# Nanobody mutants against the starvation-inducible DNA-binding protein

Target, the bacterial starvation-inducible DNA-binding protein: MKISIGLDAKQIKDNVKALSVLLADEHILYTKTRNAHWNVEGADFHAMHVFFESQYDELEEIIDEVAERIRQLGQMAPGSLKDFVQLTRLSERKLSKNDSQSFIKALLEDQESVISYIREVVAKMDDSKDFGTEDFLVGLLEKHEKMAWMLRAHL

Starting nanobody, numbered sequentially along the chain: QVQLQESGGGLVQAGDSLRLSCAASGRTDDIFFMGWFRQAPGKEREFVAGILVISGKTHYADFVKGRFTISRDNVKNTVYLQMNSLKPEDTAVYYCAASDDVFSSDDDEYQEYWGQGTQVTVSS

Predicted starting complex, target first:
Amino acid sequence: MKISIGLDAKQIKDNVKALSVLLADEHILYTKTRNAHWNVEGADFHAMHVFFESQYDELEEIIDEVAERIRQLGQMAPGSLKDFVQLTRLSERKLSKNDSQSFIKALLEDQESVISYIREVVAKMDDSKDFGTEDFLVGLLEKHEKMAWMLRAHL
Amino acid sequence: QVQLQESGGGLVQAGDSLRLSCAASGRTDDIFFMGWFRQAPGKEREFVAGILVISGKTHYADFVKGRFTISRDNVKNTVYLQMNSLKPEDTAVYYCAASDDVFSSDDDEYQEYWGQGTQVTVSS
């Protein structure tokens, strides 16, 4: 699909590749956060059940925004679980315990990986004219930093 | 345009190791995925291993589980396939492939660039 928005094809291609990896990471993190919501055990179950729900609700919105940004750049977004598994930088290792601390530590590690990735992508955009994608990613960086803080506050 | 050159194939005995190399040249800044496929006589070409350039993420076919390792030298734009514990069933022509597409990286239909292939023969 051809678009005319003041960006050359290389800029679009590079940004879509980075966004596609991010989209995959967001789906994996979302799924792991839902797993924590379903499977957490302990005296703090209710608080953690509600907390993890608030986290994956935020991730759901982020997922939609990332996919739609790819579409706004005129490219197809990855939309299959196979694509997400192949693209993601995150791992899906099974935890040995189902307590809240174990889930929180694992999710925090993933959030910090996503934060680092977004920061690296933005840093590489110094000469890019895609100010829209840059601003979008900086906004996501702030959202993820807040989610990471909320996780870290439980440790 | 991207050009891919494989090297390192040959004849080895079962249990031996072999290292394949694939050097990419041309417009290599467009490459998103690099990987290895193989084709034995009378068989369809199948995915072996791949690496995403942007992230370094690796992916392996089930049949290589723990025996093969893919790696990339970012400076030389070269991908390596370290093949350990080789079996006669690994005998095939091994092809380097590359794509600038984010979809279906383990599917040979979506690879834009192919090397000429290097023969690996594993005798019992």
């Amino acid at each position: 699909m051809k678009i005319s928005i003041g960006l050359d094809a290389k800029q679009i291609k590079d940004n879509v590749k980075a966004l596609s990896v991010l989209l995959a990471d967001e789906h994996i993190l979302y799924t792991k956060t839902r797993n924590a919501h379903w499977n957490v055990e302990g005296a703090d179950f209710h608080a953690m059940h509600v907390f993890f729900e608030s986290q994956y609700d935020e991730l759901e919105e982020i997922i939609d925004e990332v996919a739609e940004r790819i579409r706004q750049l005129g490219q197809m977004a990855p939309g299959s679980l196979k694509d997400f598994v192949q693209l993601t930088r995150l791992s899906e290792r099974k935890l040995s315990k189902n307590d809240s601390q174990s889930f929180i530590k694992a999710l925090l590690e993933d959030q910090e990986s996503v934060i680092s990735y977004i920061r690296e992508v933005v840093a590489k955009m110094d000469d890019s004219k895609d100010f829209g994608t840059e601003d979008f990613l900086v906004g996501l960086l702030e959202k993820h930093e807040k989610m990471a803080w909320m996780l870290r506050a439980h440790l | 345009q991207v050009q891919l050159q494989e090297s390192g194939g040959g004849l080895v005995q079962a249990g031996d190791s072999l290292r394949l190399s694939c050097a990419a040249s041309g417009r290599t800044d467009d490459i998103f995925f690099m990987g290895w496929f193989r084709q034995a006589p009378g068989k369809e070409r199948e995915f072996v291993a791949g690496i995403l350039v942007i992230s370094g993420k690796t992916h392996y076919a089930d049949f290589v589980k723990g025996r093969f390792t893919i790696s990339r030298d970012n400076v030389k734009n070269t991908v390596y396939l370290q093949m350990n514990s080789l079996k006669p069933e690994d005998t095939a022509v091994y092809y380097c492939a590359a794509s600038d597409d984010v979809f279906s990286s383990d599917d040979d239909e979506y690879q834009e660039y192919w090397g000429q292939g290097t023969q690996v023969t594993v005798s019992s």

Nothing was assayed; all structures and effects on binding are model predictions.

## 1. I31L

I31, in the binder's CDR1, only grazed target K17. Introducing I31L was predicted to leave binding intact, and the starting design remained the reference. Leucine grazed the same lysine, so the change in branching probably mattered little.

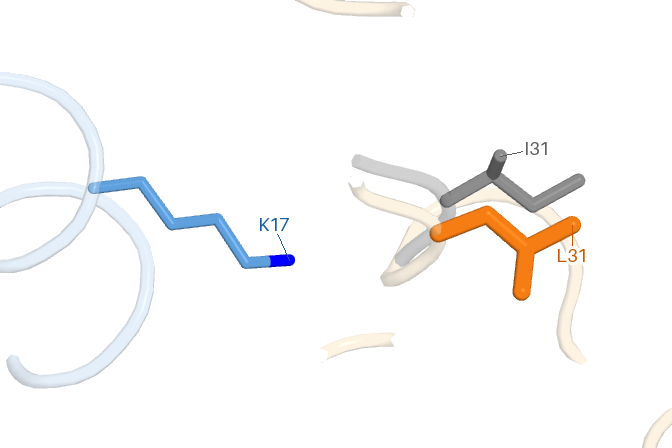
I31L beside target K17, with the old side chain gray, the new one orange and target residues blue. In every panel, a dashed line is a polar contact in that particular model; only those that persist from model to model count as bonds in the text.

## 2. L52W/V102L

L52 (CDR2) rested against target L87, and V102 (CDR3) against target K17 and S20. The mutations rendered the modelled binder less sticky than the reference. No reliable complex was obtained; either larger side chain may have crowded its site.

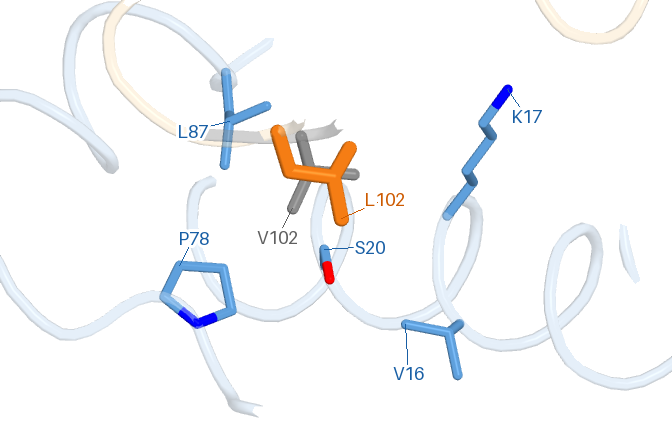
V102L with target V16, K17, S20, P78 and L87.

## 3. I31L/I54L/D108A

I31 brushed target K17, I54 (CDR2) lay against target A18, and D108 (CDR3) had no persistent contact. With these mutations in place, predicted binding stayed level, and none was retained. L31 still brushed K17, L54 lightly touched target K17, V21 and Y117, and A108 remained unengaged, suggesting little net change in burial.

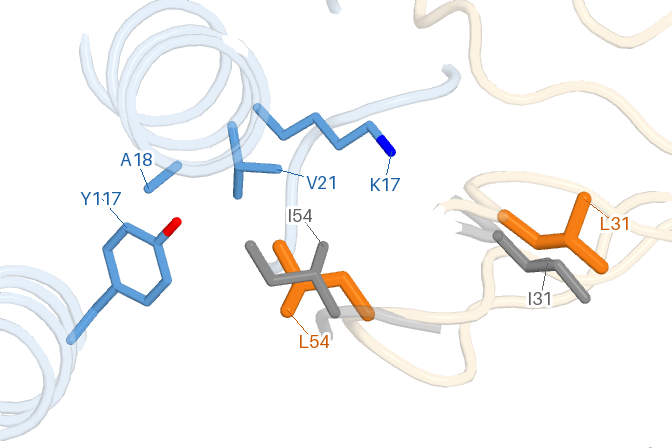
I54L and I31L with target K17, A18, V21 and Y117.

## 4. L52P/F103Q

L52 contacted target L87, while F103 (CDR3) covered the target loop residues M76, A77 and P78. With L52P/F103Q introduced, computed affinity fell. The mutant could not be placed with confidence. Proline may have distorted CDR2, or polar glutamine may have suited the nonpolar loop poorly.

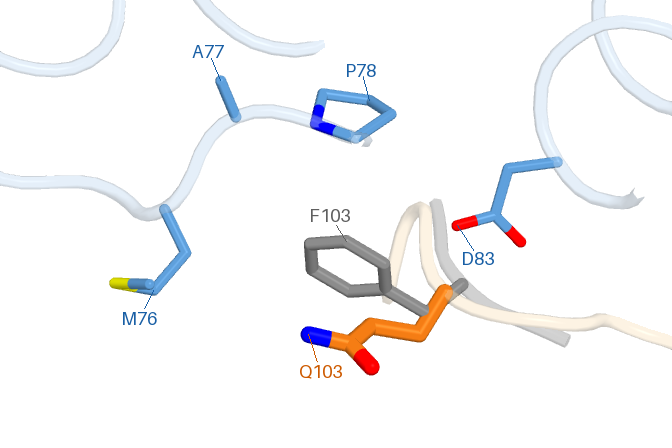
F103Q with target M76, A77, P78 and D83.

## 5. D29N/F32W/F103Y

In CDR1, D29 formed a salt bridge with target K10, and F32 lay against target K17 and L87; F103 covered the target's M76–P78 loop. This mutant underperformed the reference in predicted binding. Its pose was uncertain, leaving the lost charge and the two enlarged aromatics all as possible causes.

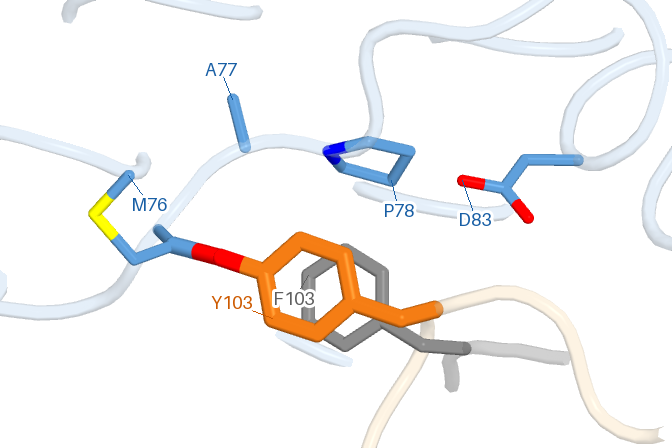
F103Y with target M76, A77, P78 and D83.

## 6. I31D/D100Y/S105N

I31 grazed target K17; in CDR3, D100 paired with target K13 and S105 skimmed target Q86. The mutant was predicted to bind more loosely than the reference. No dependable pose emerged. Tyrosine could not supply the charge that complemented K13, a plausible but unisolated cause.

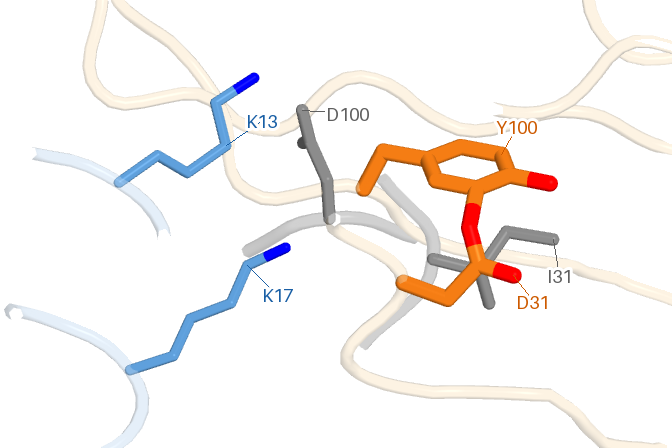
D100Y and I31D, overlaid on the reference pose, with target K13 and K17.

## 7. D29S/S55E/V102P

D29 paired with target K10, S55 (CDR2) lay against target R89, and V102 against target K17 and S20. Introducing these mutations lowered predicted binding. The model found no convincing arrangement. Any benefit from glutamate near R89 may have been outweighed by losing the K10 salt bridge or constraining CDR3 with proline.

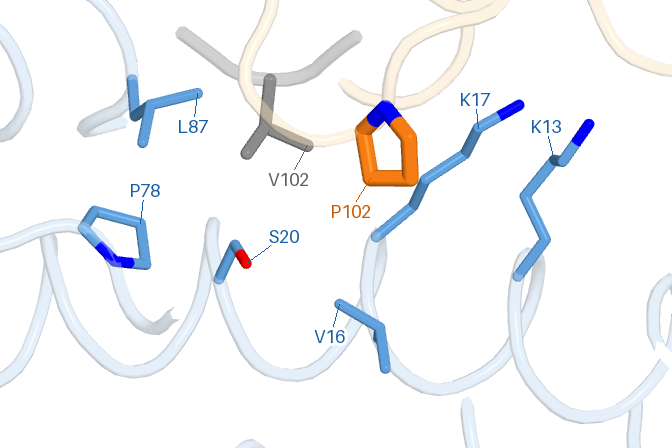
V102P, overlaid on the reference pose, with target K13, V16, K17, S20, P78 and L87.

## 8. S55N/D100L/S105A

S55 contacted target R89, D100 formed the salt bridge with target K13, and S105 lightly touched target Q86. The substitutions made the modelled binder less sticky. Its placement was unreliable. As in mutant 6, position 100 had lost its charge, although the accompanying mutations could also have contributed.

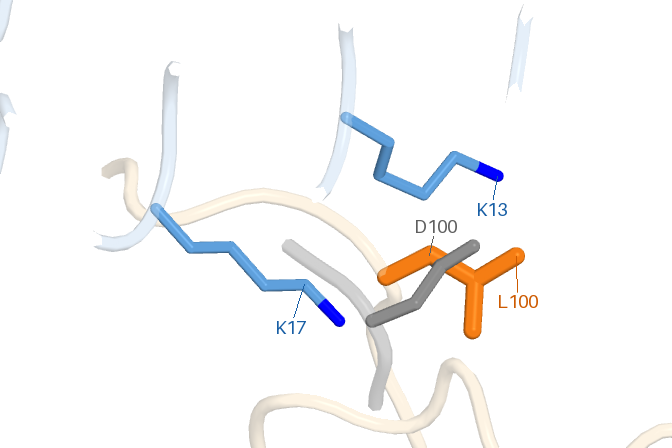
D100L with target K13 and K17.

## 9. D29W/F103Y/D106Y

D29 paired with target K10, and F103 covered the target's M76–P78 loop. D106 (CDR3) formed a salt bridge with target K82 and a hydrogen bond with target Q86. With all three mutations in place, predicted binding fell. No trustworthy complex resulted, perhaps because bulky neutral rings had replaced carboxylates facing lysines.

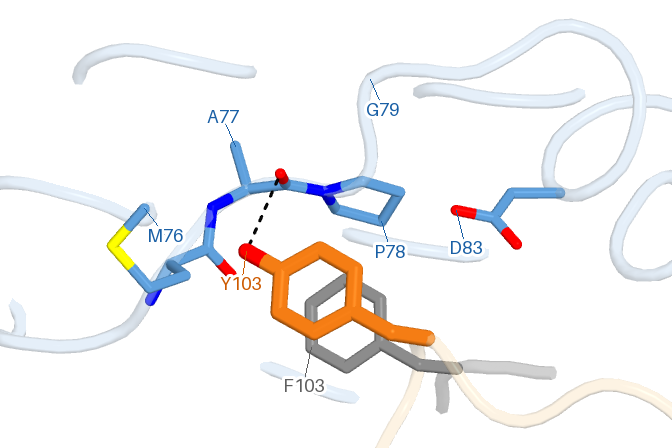
F103Y with target M76, A77, P78, G79 and D83.

## 10. S55Y

S55 sat against target R89. With S55Y introduced, computed affinity held steady, and the starting design remained the reference. Tyrosine kept R89 and reached target V21, while binder V102 gained contact with target L87. The position evidently had room for a ring, but the contacts did not explain the absence of a gain.

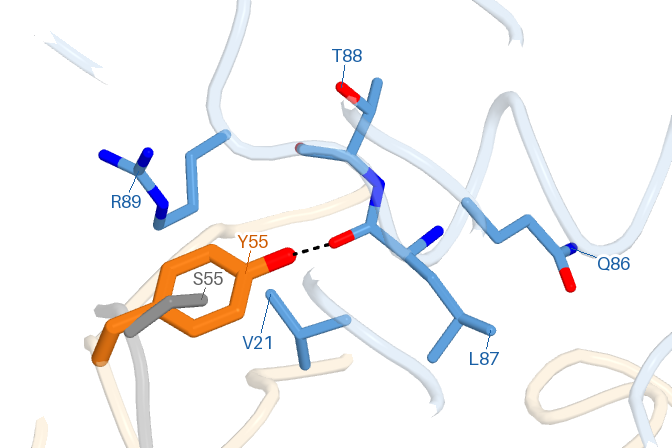
S55Y with target V21, Q86, L87, T88 and R89.

## 11. V53L/I54L/D100E

V53 (CDR2) had no lasting target contact, I54 lay against target A18, and D100 paired with target K13. This mutant outperformed the reference in predicted binding and replaced it. L53 remained unengaged, L54 settled against target K17, and E100 kept the salt bridge. Glutamate's longer reach may have eased that pairing, or the leucines may have reseated CDR2; these effects were not separated.

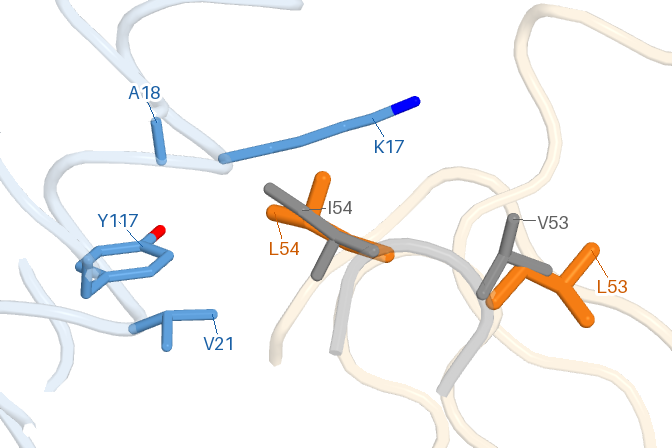
I54L and V53L with target K17, A18, V21 and Y117.

## 12. S55T

S55 again contacted target R89. The S55T mutant was predicted to bind more tightly and became the reference. Threonine kept R89 and added target V21, although binder D30 lost a salt bridge with target K10. Tyrosine had also reached V21, without benefit on the earlier background, so the gain probably reflected the fit of a compact, branched side chain rather than that contact alone.

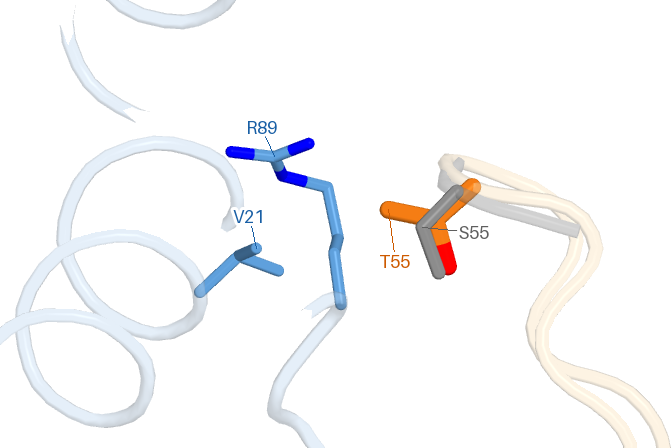
S55T with target V21 and R89.

## 13. D101S/S104N/S105V

In CDR3, D101 had no persistent contact, S104 made a backbone hydrogen bond with target D83, and S105 was now hydrogen-bonded to target Q86. Introducing these mutations raised predicted binding greatly, and all were carried forward.

S101 remained unengaged, N104 kept the backbone bond, and V105 packed against Q86. Binder K57 and H59 also closed against Q86, with H59 bonding to its backbone. Better enclosure of this glutamine by CDR2 and CDR3 may explain the gain, though no single mutation could be credited.

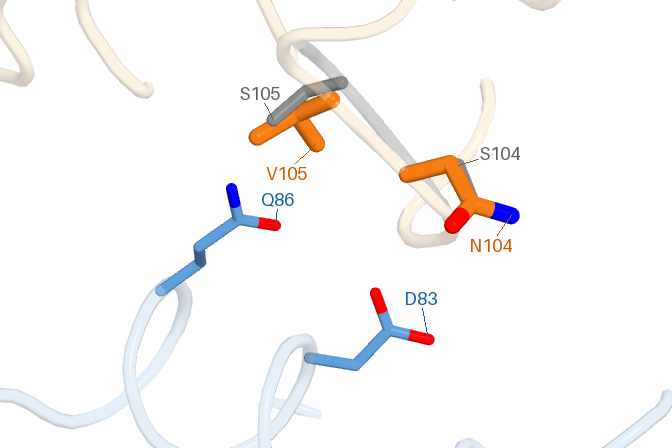
S104N and S105V with target D83 and Q86.

## 14. D30M/L52W/F103E

D30 (CDR1) paired with target K13, made a backbone hydrogen bond with target K17 and lay near the like-charged target D14. L52 contacted target L87, and F103 the target's M76–P78 loop. The mutations rendered the modelled binder far less sticky and were discarded.

M30 kept the backbone bond but merely rested against K13, and W52 contacted L87 and Q86. E103 retained P78 but lost M76 and A77, and approached target D83. Binder F32 lost contact with target V21, and H59 exchanged its packing and backbone bond with Q86 for a different hydrogen bond. Repulsion from D83, reduced nonpolar coverage and the missing salt bridge probably combined.

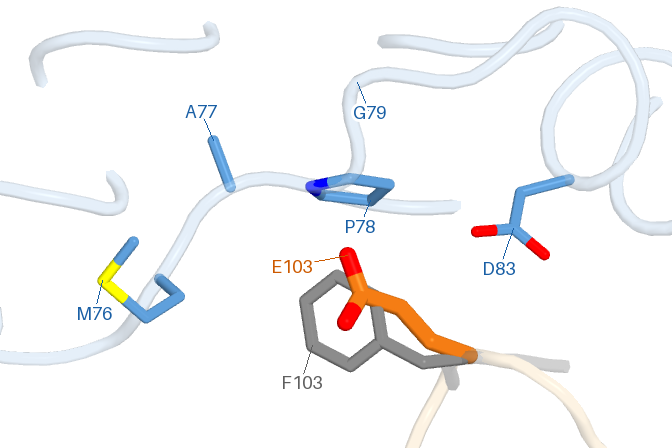
F103E with target M76, A77, P78, G79 and D83.

## 15. I31L/H59L

I31 grazed target K17, while H59 (CDR2) lay against target Q86 and hydrogen-bonded to its backbone. With I31L/H59L in place, predicted binding rose, and this mutant became the reference. L31 still grazed K17; L59 kept the Q86 packing without the hydrogen bond. Since I31L alone had been neutral on the starting background, H59L was the likelier contributor, perhaps because leucine is easier to bury than histidine.

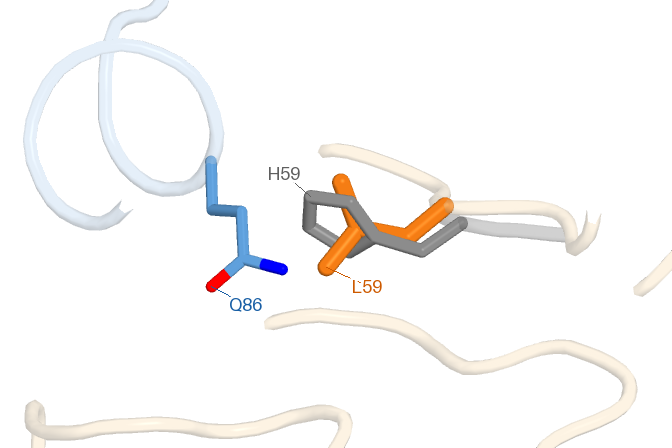
H59L with target Q86.

## 16. K57E/E100Y/V102N

K57 (CDR2) hydrogen-bonded to the backbone of target V85, Q86 and T88. E100 paired with target K13, and V102 lay against target K17, S20 and L87. With these mutations introduced, computed affinity fell sharply. No credible pose was found. Glutamate cannot donate hydrogen bonds to backbone carbonyls as lysine does, tyrosine removed the charge facing K13, and asparagine made a nonpolar contact polar; any could have contributed.

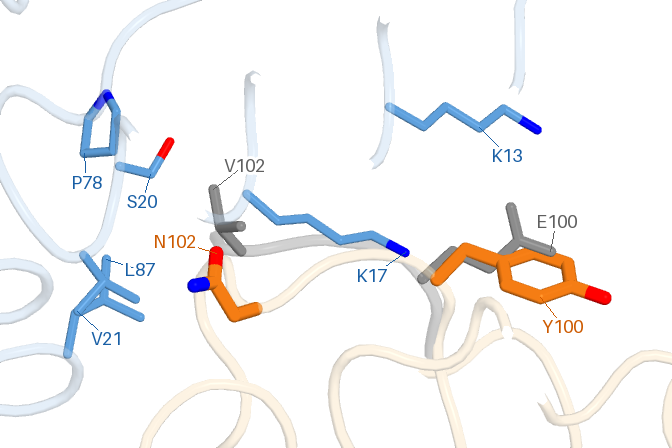
V102N and E100Y, overlaid on the reference pose, with target K13, K17, S20, V21, P78 and L87.

## Final design and target preferences

Mutant 15 was the best overall, with a confidently modelled interface and far better predicted binding than the starting design. It carried I31L/V53L/I54L/S55T/H59L/D100E/D101S/S104N/S105V.

Final sequence: QVQLQESGGGLVQAGDSLRLSCAASGRTDDLFFMGWFRQAPGKEREFVAGILLLTGKTLYADFVKGRFTISRDNVKNTVYLQMNSLKPEDTAVYYCAASESVFNVDDDEYQEYWGQGTQVTVSS

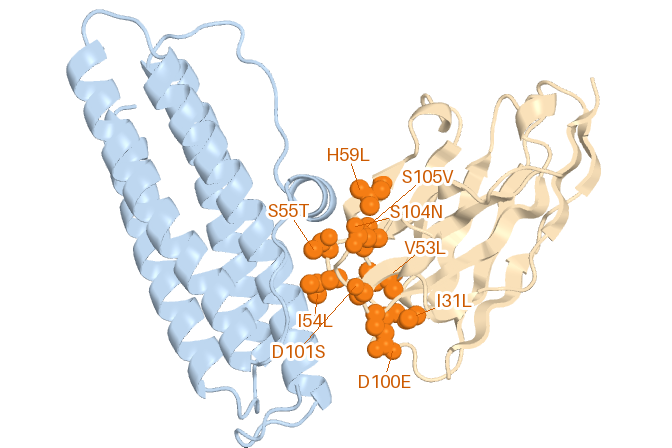
The final complex, with the target pale blue, the binder pale orange and side chains differing from the start as orange spheres.

The predictions favored acidic binder residues facing target lysines: D30 with K10 and K13, E100 with K13, and D106 with K82. Between these, they favored nonpolar side chains, with binder F32, L52, L54 and V102 covering the target surface around K17, A18, S20, V21 and L87. Binder F103 suited the target's M76–P78 loop, and compact T55 suited target V21 and R89. Target Q86 was best flanked by aliphatic binder L59 and V105, with K57 donating hydrogen bonds to the surrounding backbone and N104 keeping a backbone bond with target D83.

The predictions disfavored mutants that removed the charge at binder position 100, replaced L52, V102 or F103, reversed the charge of K57, or put an acid beside target D83. These changes were tested only in combinations, so their individual costs remained uncertain.